A phenylalanine on a β-strand is the most distinctive residue of this site, which lies on a DUF4258 domain-containing protein from an Oligoflexia bacterium. The binder was a helical minibinder of 90 residues. All structures and outcomes here were computed by a model, and experiments might show something different.

Target sequence: MTTFLKIRRDLRRGHFKLTIHARERMDDRSIFEGDIINVGLSCFDQFYSKKHESYNFTGYALDERVVTVACDYDNETLIITMFLEGD

Starting binder sequence: QSEEYVEIMAKAFVLLLEEPLEIEISKEKYKKIKKVTDEFIKKEGLKEEVEPFFNYTSKEEKIEIMKKQLRKSKKLRKLHLKVAKVVLSN

The predicted pose of the binder on its target:
Amino acid sequence: MTTFLKIRRDLRRGHFKLTIHARERMDDRSIFEGDIINVGLSCFDQFYSKKHESYNFTGYALDERVVTVACDYDNETLIITMFLEGD
Amino acid sequence: QSEEYVEIMAKAFVLLLEEPLEIEISKEKYKKIKKVTDEFIKKEGLKEEVEPFFNYTSKEEKIEIMKKQLRKSKKLRKLHLKVAKVVLSN
Repeated sequence: MTTFLKIRRDLRRGHFKLTIHARERMDDRSIFEGDIINVGLSCFDQFYSKKHESYNFTGYALDERVVTVACDYDNETLIITMFLEGD
Repeated sequence: QSEEYVEIMAKAFVLLLEEPLEIEISKEKYKKIKKVTDEFIKKEGLKEEVEPFFNYTSKEEKIEIMKKQLRKSKKLRKLHLKVAKVVLSN
């Protein structure tokens, strides 16, 4: 099972940790863990960023905002940051 | 017309989901996807969201169009989520 698949499963199951930076970004944007779970369920685009060394997943929050979640993986999923379309 | 839109959209969802999830969508699941799509189109309509697909034959082009339309259309995102739940269910 690919790293992308492991992370997508973790996201939609709520099995992830957040960096301090990711928490701050969530607070600033009124994004909650339930929205991240919904990104995992709704993911329609994914890519690896060589620049940031991260696995990126685009889906939508529960209010239908389009959200990209940037993740690292080392036996567990760590959310590094996220951004809204238009950030 | 409705039948045509249902088939186009159901196939587009399959293209979007199979490779990234590394799955093969069964005939039974495909029927469920068509049913959900049909019910949604009858209730909400999707003409503007479907029109871009009529002139493209490439799988890669259809995938990219679908991603673009999902960014633009809340209605399409609602349907896509329903379909994704069907695909991910047991």

The phenylalanine is the target's Phe44. In the starting design, it was met by Lys67, Leu70 and Arg71 from the binder's helix 4, while helix 5 lay along the target's Ser42, Tyr60 and Glu64. Each design was made from the current lead, initially this starting sequence, and compared with it.

## Position 67

The first design put glutamine in place of the binder's Lys67, and predicted binding was far weaker. On helix 4, the lysine had packed against the target's Phe44 and Asp45 and formed a salt bridge with Asp45. The mutant could not be placed reliably on the target. Glutamine is polar but uncharged, so the missing salt bridge was a likely cause. The lead was unchanged.

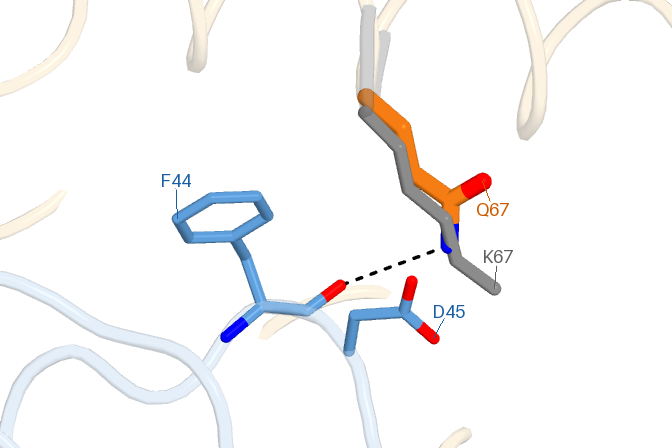
Glutamine (orange, new) in place of Lys67 (gray, old), beside the target's Phe44 and Asp45 (blue). Only one of the repeated predictions is pictured each time, with dashes for its possible hydrogen bonds; the discussion ignores those that don't recur across predictions.

## Position 71

Lysine in place of the binder's Arg71, one turn further along, was strongly disfavored by the calculation. The arginine had rested on the target's Phe44 and made salt bridges with Asp45 and Glu85, whereas the mutant had no dependable bound structure. Since the charge was preserved, arginine's longer reach and broad guanidinium group probably mattered. The mutation was dropped.

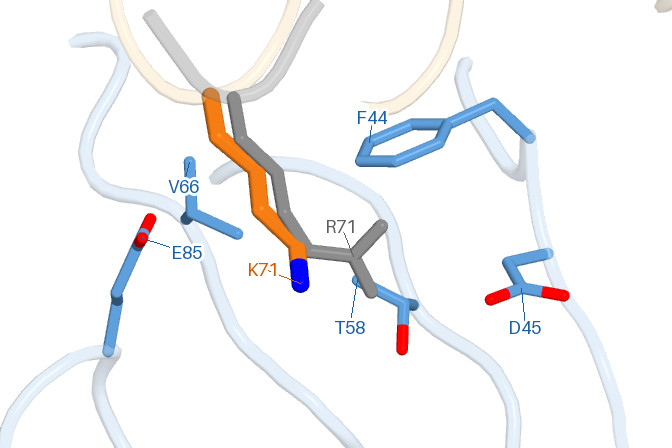
Lysine in place of Arg71, with the target's Phe44, Asp45, Thr58, Val66 and Glu85.

## Position 21

Isoleucine in place of Leu21, on the binder's helix 1, was expected to hurt greatly. The leucine had only grazed the target's Leu5 and Arg8, yet the model no longer settled on a binding arrangement. Such light contacts did not explain the result, although isoleucine's branch near the backbone may have suited the helix poorly. Leucine stayed.

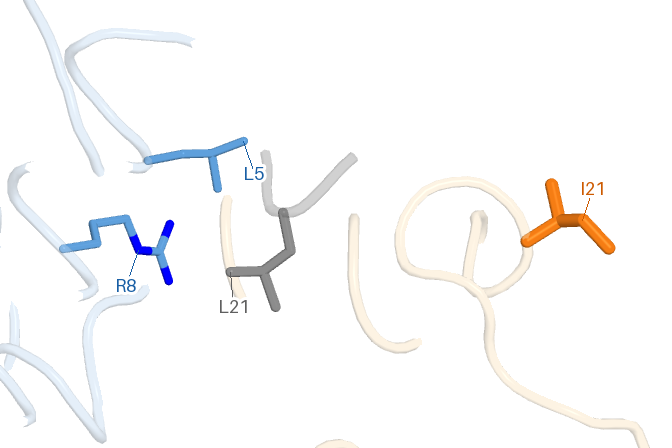
Isoleucine in place of Leu21, overlaid on the earlier pose near the target's Leu5 and Arg8.

## Positions 21, 70 and 71

This design combined proline in place of the binder's Leu21, tyrosine in place of Leu70 and lysine in place of Arg71. Predicted binding was much weaker, and no trustworthy complex emerged. Leu70 and Arg71 had both lain against the target's Phe44. Tyrosine could have crowded that spot and proline could have strained helix 1, but the lysine had already been very damaging alone, so neither could be judged. None was kept.

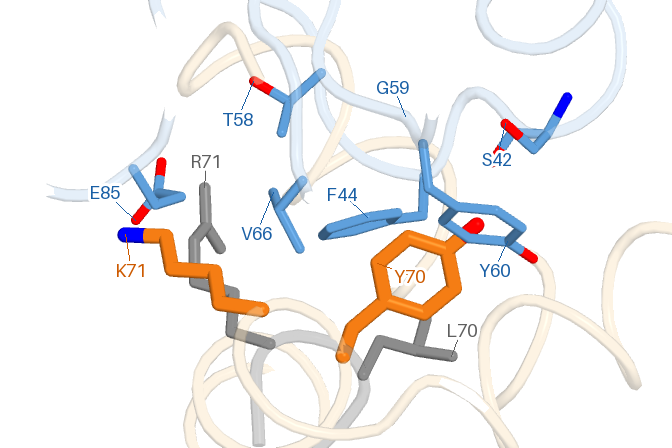
Lysine in place of Arg71 and tyrosine in place of Leu70, overlaid on the earlier pose around the target's Phe44, Tyr60 and Glu85.

## Position 21 again

The calculation heavily disfavored glutamate in place of the binder's Leu21. An acid near the target's Arg8 might have formed a salt bridge, but the mutant's placement was uncertain. Together with the isoleucine result, this suggested a need for leucine's particular shape, perhaps within the binder's own fold. The starting design remained the current lead.

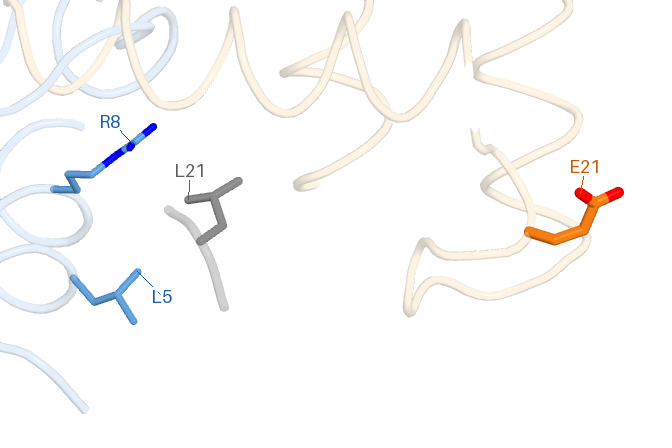
Glutamate in place of Leu21, overlaid on the earlier pose beside the target's Leu5 and Arg8.

## Position 20

With leucine in place of the binder's Pro20, predicted binding was stronger. The proline, on helix 1, had only brushed the target's Leu5, Arg8 and Gln46, while the leucine packed against Phe44 and Gln46. The gain plausibly came from covering more of the aromatic ring with a nonpolar side chain, and removing a proline may also have steadied the helix. This design became the current lead.

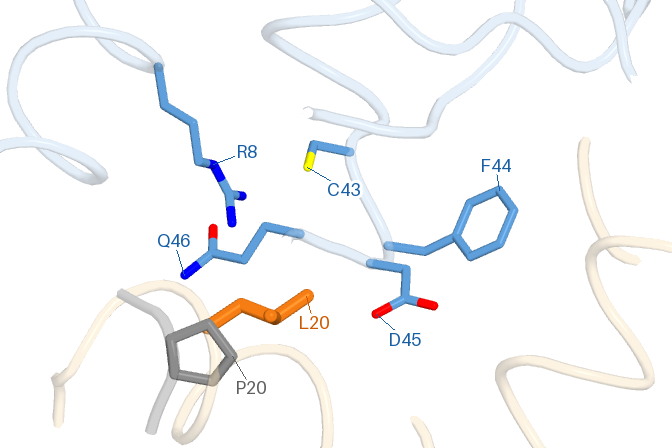
Leucine in place of Pro20, with the target's Arg8 and the stretch from Cys43 to Gln46.

## Position 20 again

Methionine in place of the binder's new Leu20 was expected to hurt. It kept the contacts with the target's Phe44 and Gln46 and also reached Arg8, Cys43 and Asp45, so a wider footprint did not mean a better design. The flexible methionine may have fitted less snugly, or paid more to be held still. Leucine was retained.

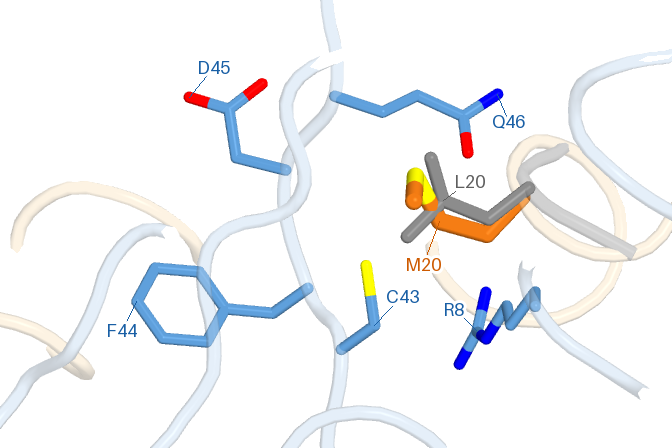
Methionine in place of Leu20, with the target's Arg8, Cys43, Phe44, Asp45 and Gln46.

## Position 70

Serine in place of the binder's Leu70 made predicted binding far weaker. It still touched the target's Phe44 and added a hydrogen bond to Tyr60, but its neighbors shifted. The binder's Lys67 left Phe44, Arg77 lost its backbone hydrogen bond to Tyr60, and His80 traded packing on Ser42 for Phe44. A small polar residue apparently could not replace leucine's nonpolar bulk beside the ring, and the mutation was discarded.

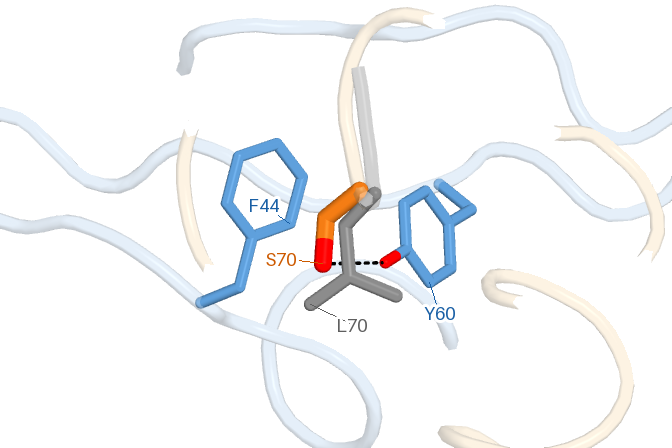
Serine in place of Leu70, with the target's Phe44 and Tyr60.

## Position 78

Arginine in place of Lys78, on the binder's helix 5, was favored by the calculation. In the current lead, the lysine packed against the target's Glu64 but no longer made the salt bridge seen in the starting design. Arginine both packed there and formed the bridge, probably because its longer side chain met the carboxylate more easily. It was carried forward with Leu20.

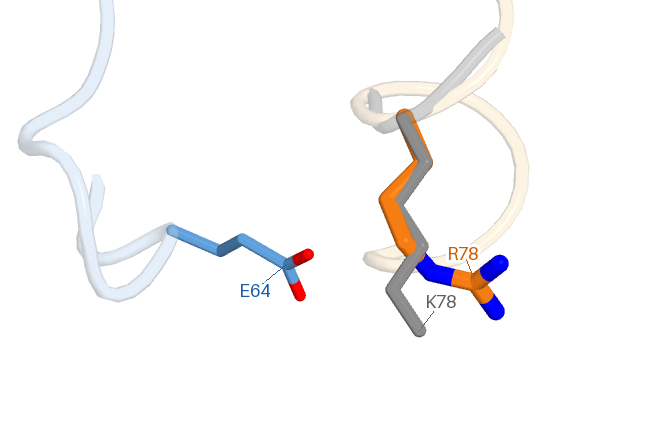
Arginine in place of Lys78, next to the target's Glu64.

## Positions 16, 74 and 77

The binder next received threonine in place of Leu16, asparagine in place of Lys74 and tyrosine in place of Arg77. Together they were strongly disfavored, and the model found no convincing complex. Leu16 had packed on the target's Phe44, and Lys74 on Glu64. Arg77 had lain across Tyr60 and Val66, hydrogen bonding to Tyr60 through its own backbone and to the backbone of Glu64. With so much disturbed at once, no single mutation could be blamed. The lead stood.

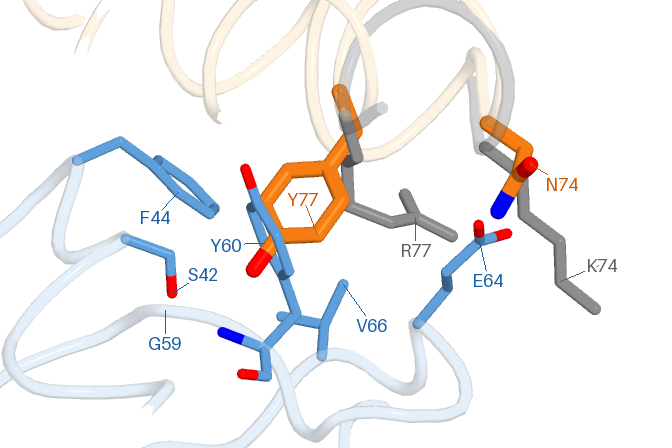
Tyrosine in place of Arg77 and asparagine in place of Lys74, overlaid on the earlier pose near the target's Tyr60, Glu64 and Val66.

## Position 57

Serine in place of the binder's Thr57 left predicted binding essentially unchanged. Neither residue made a lasting contact with the target from this loop, where losing a methyl group seemed to matter little. The current lead kept threonine.

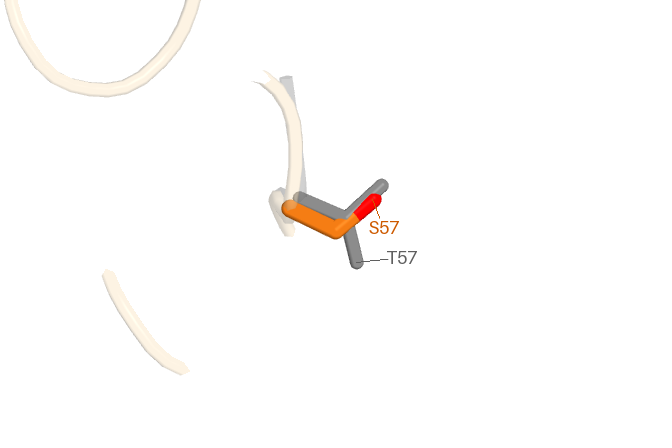
Serine in place of Thr57, with no target residue close enough to draw.

## Positions 17, 39 and 85

Alanine in place of the binder's Leu17, aspartate in place of Glu39 and alanine in place of Lys85 were together expected to help. None of these positions, on helices 1, 2 and 5, touched the target consistently before or after. Elsewhere, the binder's Arg71 gained packing against the target's Asp45. A subtle adjustment of the helices was one possible explanation, but the contacts did not establish it or single out a mutation. All three entered the current lead.

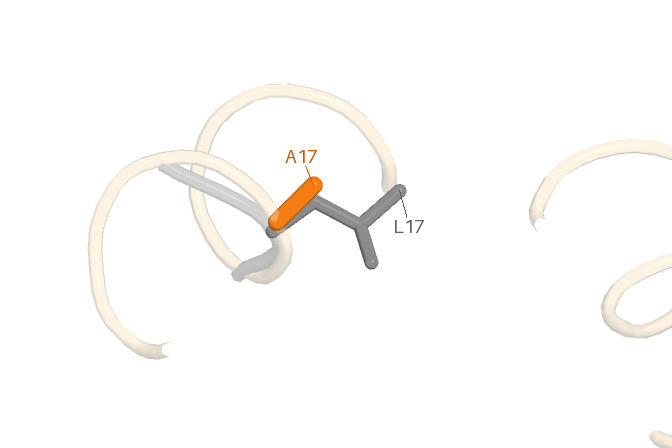
Alanine in place of Leu17, with no target residue near enough to show.

## Positions 16, 74 and 81

Predicted binding became far weaker with glutamate in place of each of the binder's Leu16, Lys74 and Leu81. Leu16 had covered part of the target's Phe44, Lys74 by now only skimmed Glu64, and Leu81 had packed on Tyr60 and hydrogen bonded to it through the backbone. The mutant gave no reliable pose. Burying charges against aromatic rings and approaching Glu64 with more acid could both have contributed. The design was set aside.

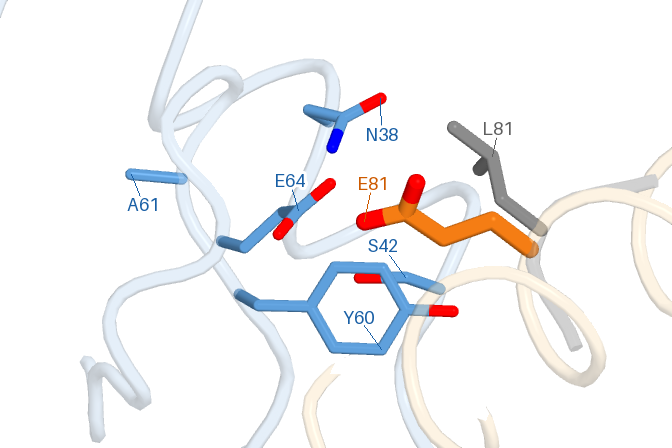
Glutamate in place of Leu81, overlaid on the earlier pose near the target's Asn38, Ser42, Tyr60 and Glu64.

## Positions 20, 21 and 67

Another design carried glutamate in place of the binder's Leu20, phenylalanine in place of Leu21 and serine in place of Lys67. The calculation disfavored it by a wide margin and could not position it with confidence. Leu20 and Lys67 had both packed on the target's Phe44, Lys67 had paired with Asp45, and Leu21 had come to rest on Arg8. Losing the nonpolar cover and the salt bridge probably hurt, though their shares could not be separated. The lead was kept.

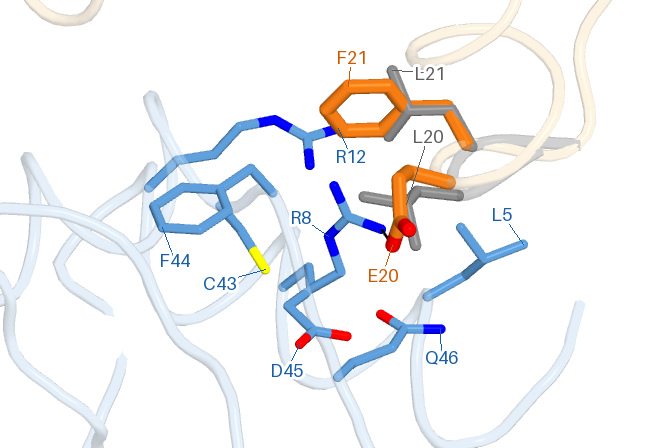
Glutamate in place of Leu20 and phenylalanine in place of Leu21, with target residues including Leu5, Arg8, Phe44 and Gln46.

## Position 77

On its own, tyrosine in place of the binder's Arg77 was expected to hurt badly. It packed on the target's Tyr60 and Glu64, but lacked arginine's Val66 contact and its hydrogen bonds to Tyr60 and the Glu64 backbone. The binder's His80 and Leu81 also lost their hydrogen bonds to Tyr60, and Arg78 stopped packing on Glu64. New contacts, from Leu70 to Tyr60 and from His80 and Leu81 to Ser42, did not compensate. The rigid ring seemed to unseat helix 5, so arginine stayed.

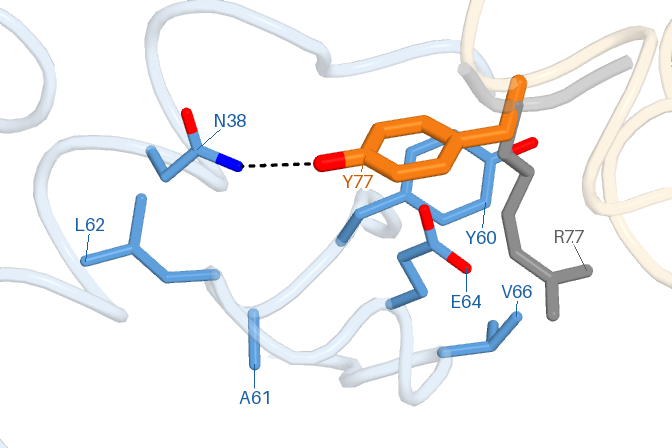
Tyrosine in place of Arg77, with target residues including Tyr60, Glu64 and Val66.

## Position 78 again

Lysine in place of the binder's Arg78 restored the original residue, and predicted binding was weaker. Packing on the target's Glu64 survived, but the salt bridge disappeared. This mirrored the earlier exchange and supported the inference that arginine engaged the carboxylate better. Arg78 was retained.

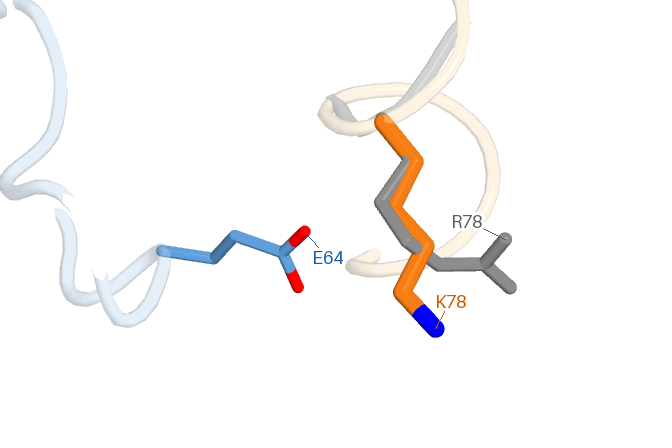
Lysine in place of Arg78, beside the target's Glu64.

## What the target wants

The best design carried Ala17, Leu20, Asp39, Arg78 and Ala85. Its modelled interface was confident, and its predicted binding was far stronger than that of the starting design.

Final binder sequence: QSEEYVEIMAKAFVLLAEELLEIEISKEKYKKIKKVTDDFIKKEGLKEEVEPFFNYTSKEEKIEIMKKQLRKSKKLRRLHLKVAAVVLSN

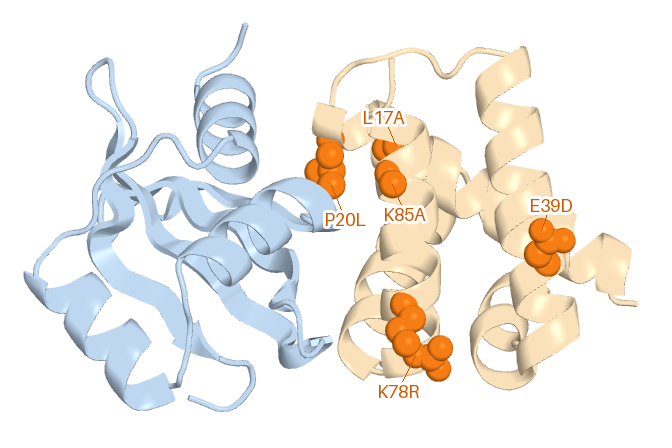
The final complex, with the target in pale blue, the binder in pale orange and the side chains that differ from the start as orange spheres.

The predictions favor nonpolar cover around the target's Phe44, supplied by binder leucines at 16, 20 and 70. Leucine was preferred to proline and methionine at 20 and to serine at 70, while position 16 was never tested alone. Beside this patch, they favor positive side chains that touch the ring and pair with the target's Asp45: lysine at 67 and arginine at 71.

Around the target's Tyr60 and Glu64, the predictions favor binder arginines at 77, for packing and hydrogen bonding, and at 78, for the salt bridge. The binder's His80 and Leu81 completed the contacts with Tyr60. Near the target's Arg8, they favor keeping leucine at binder position 21, despite its modest contact.

They argue against small polar or acidic replacements beside the aromatic rings, a neutral residue at 67, tyrosine at 77, and lysine for arginine at 71 or 78. Extra contacts alone were a poor guide, and the calculation favored designs that added a well-fitting interaction while preserving those around Phe44 and Tyr60.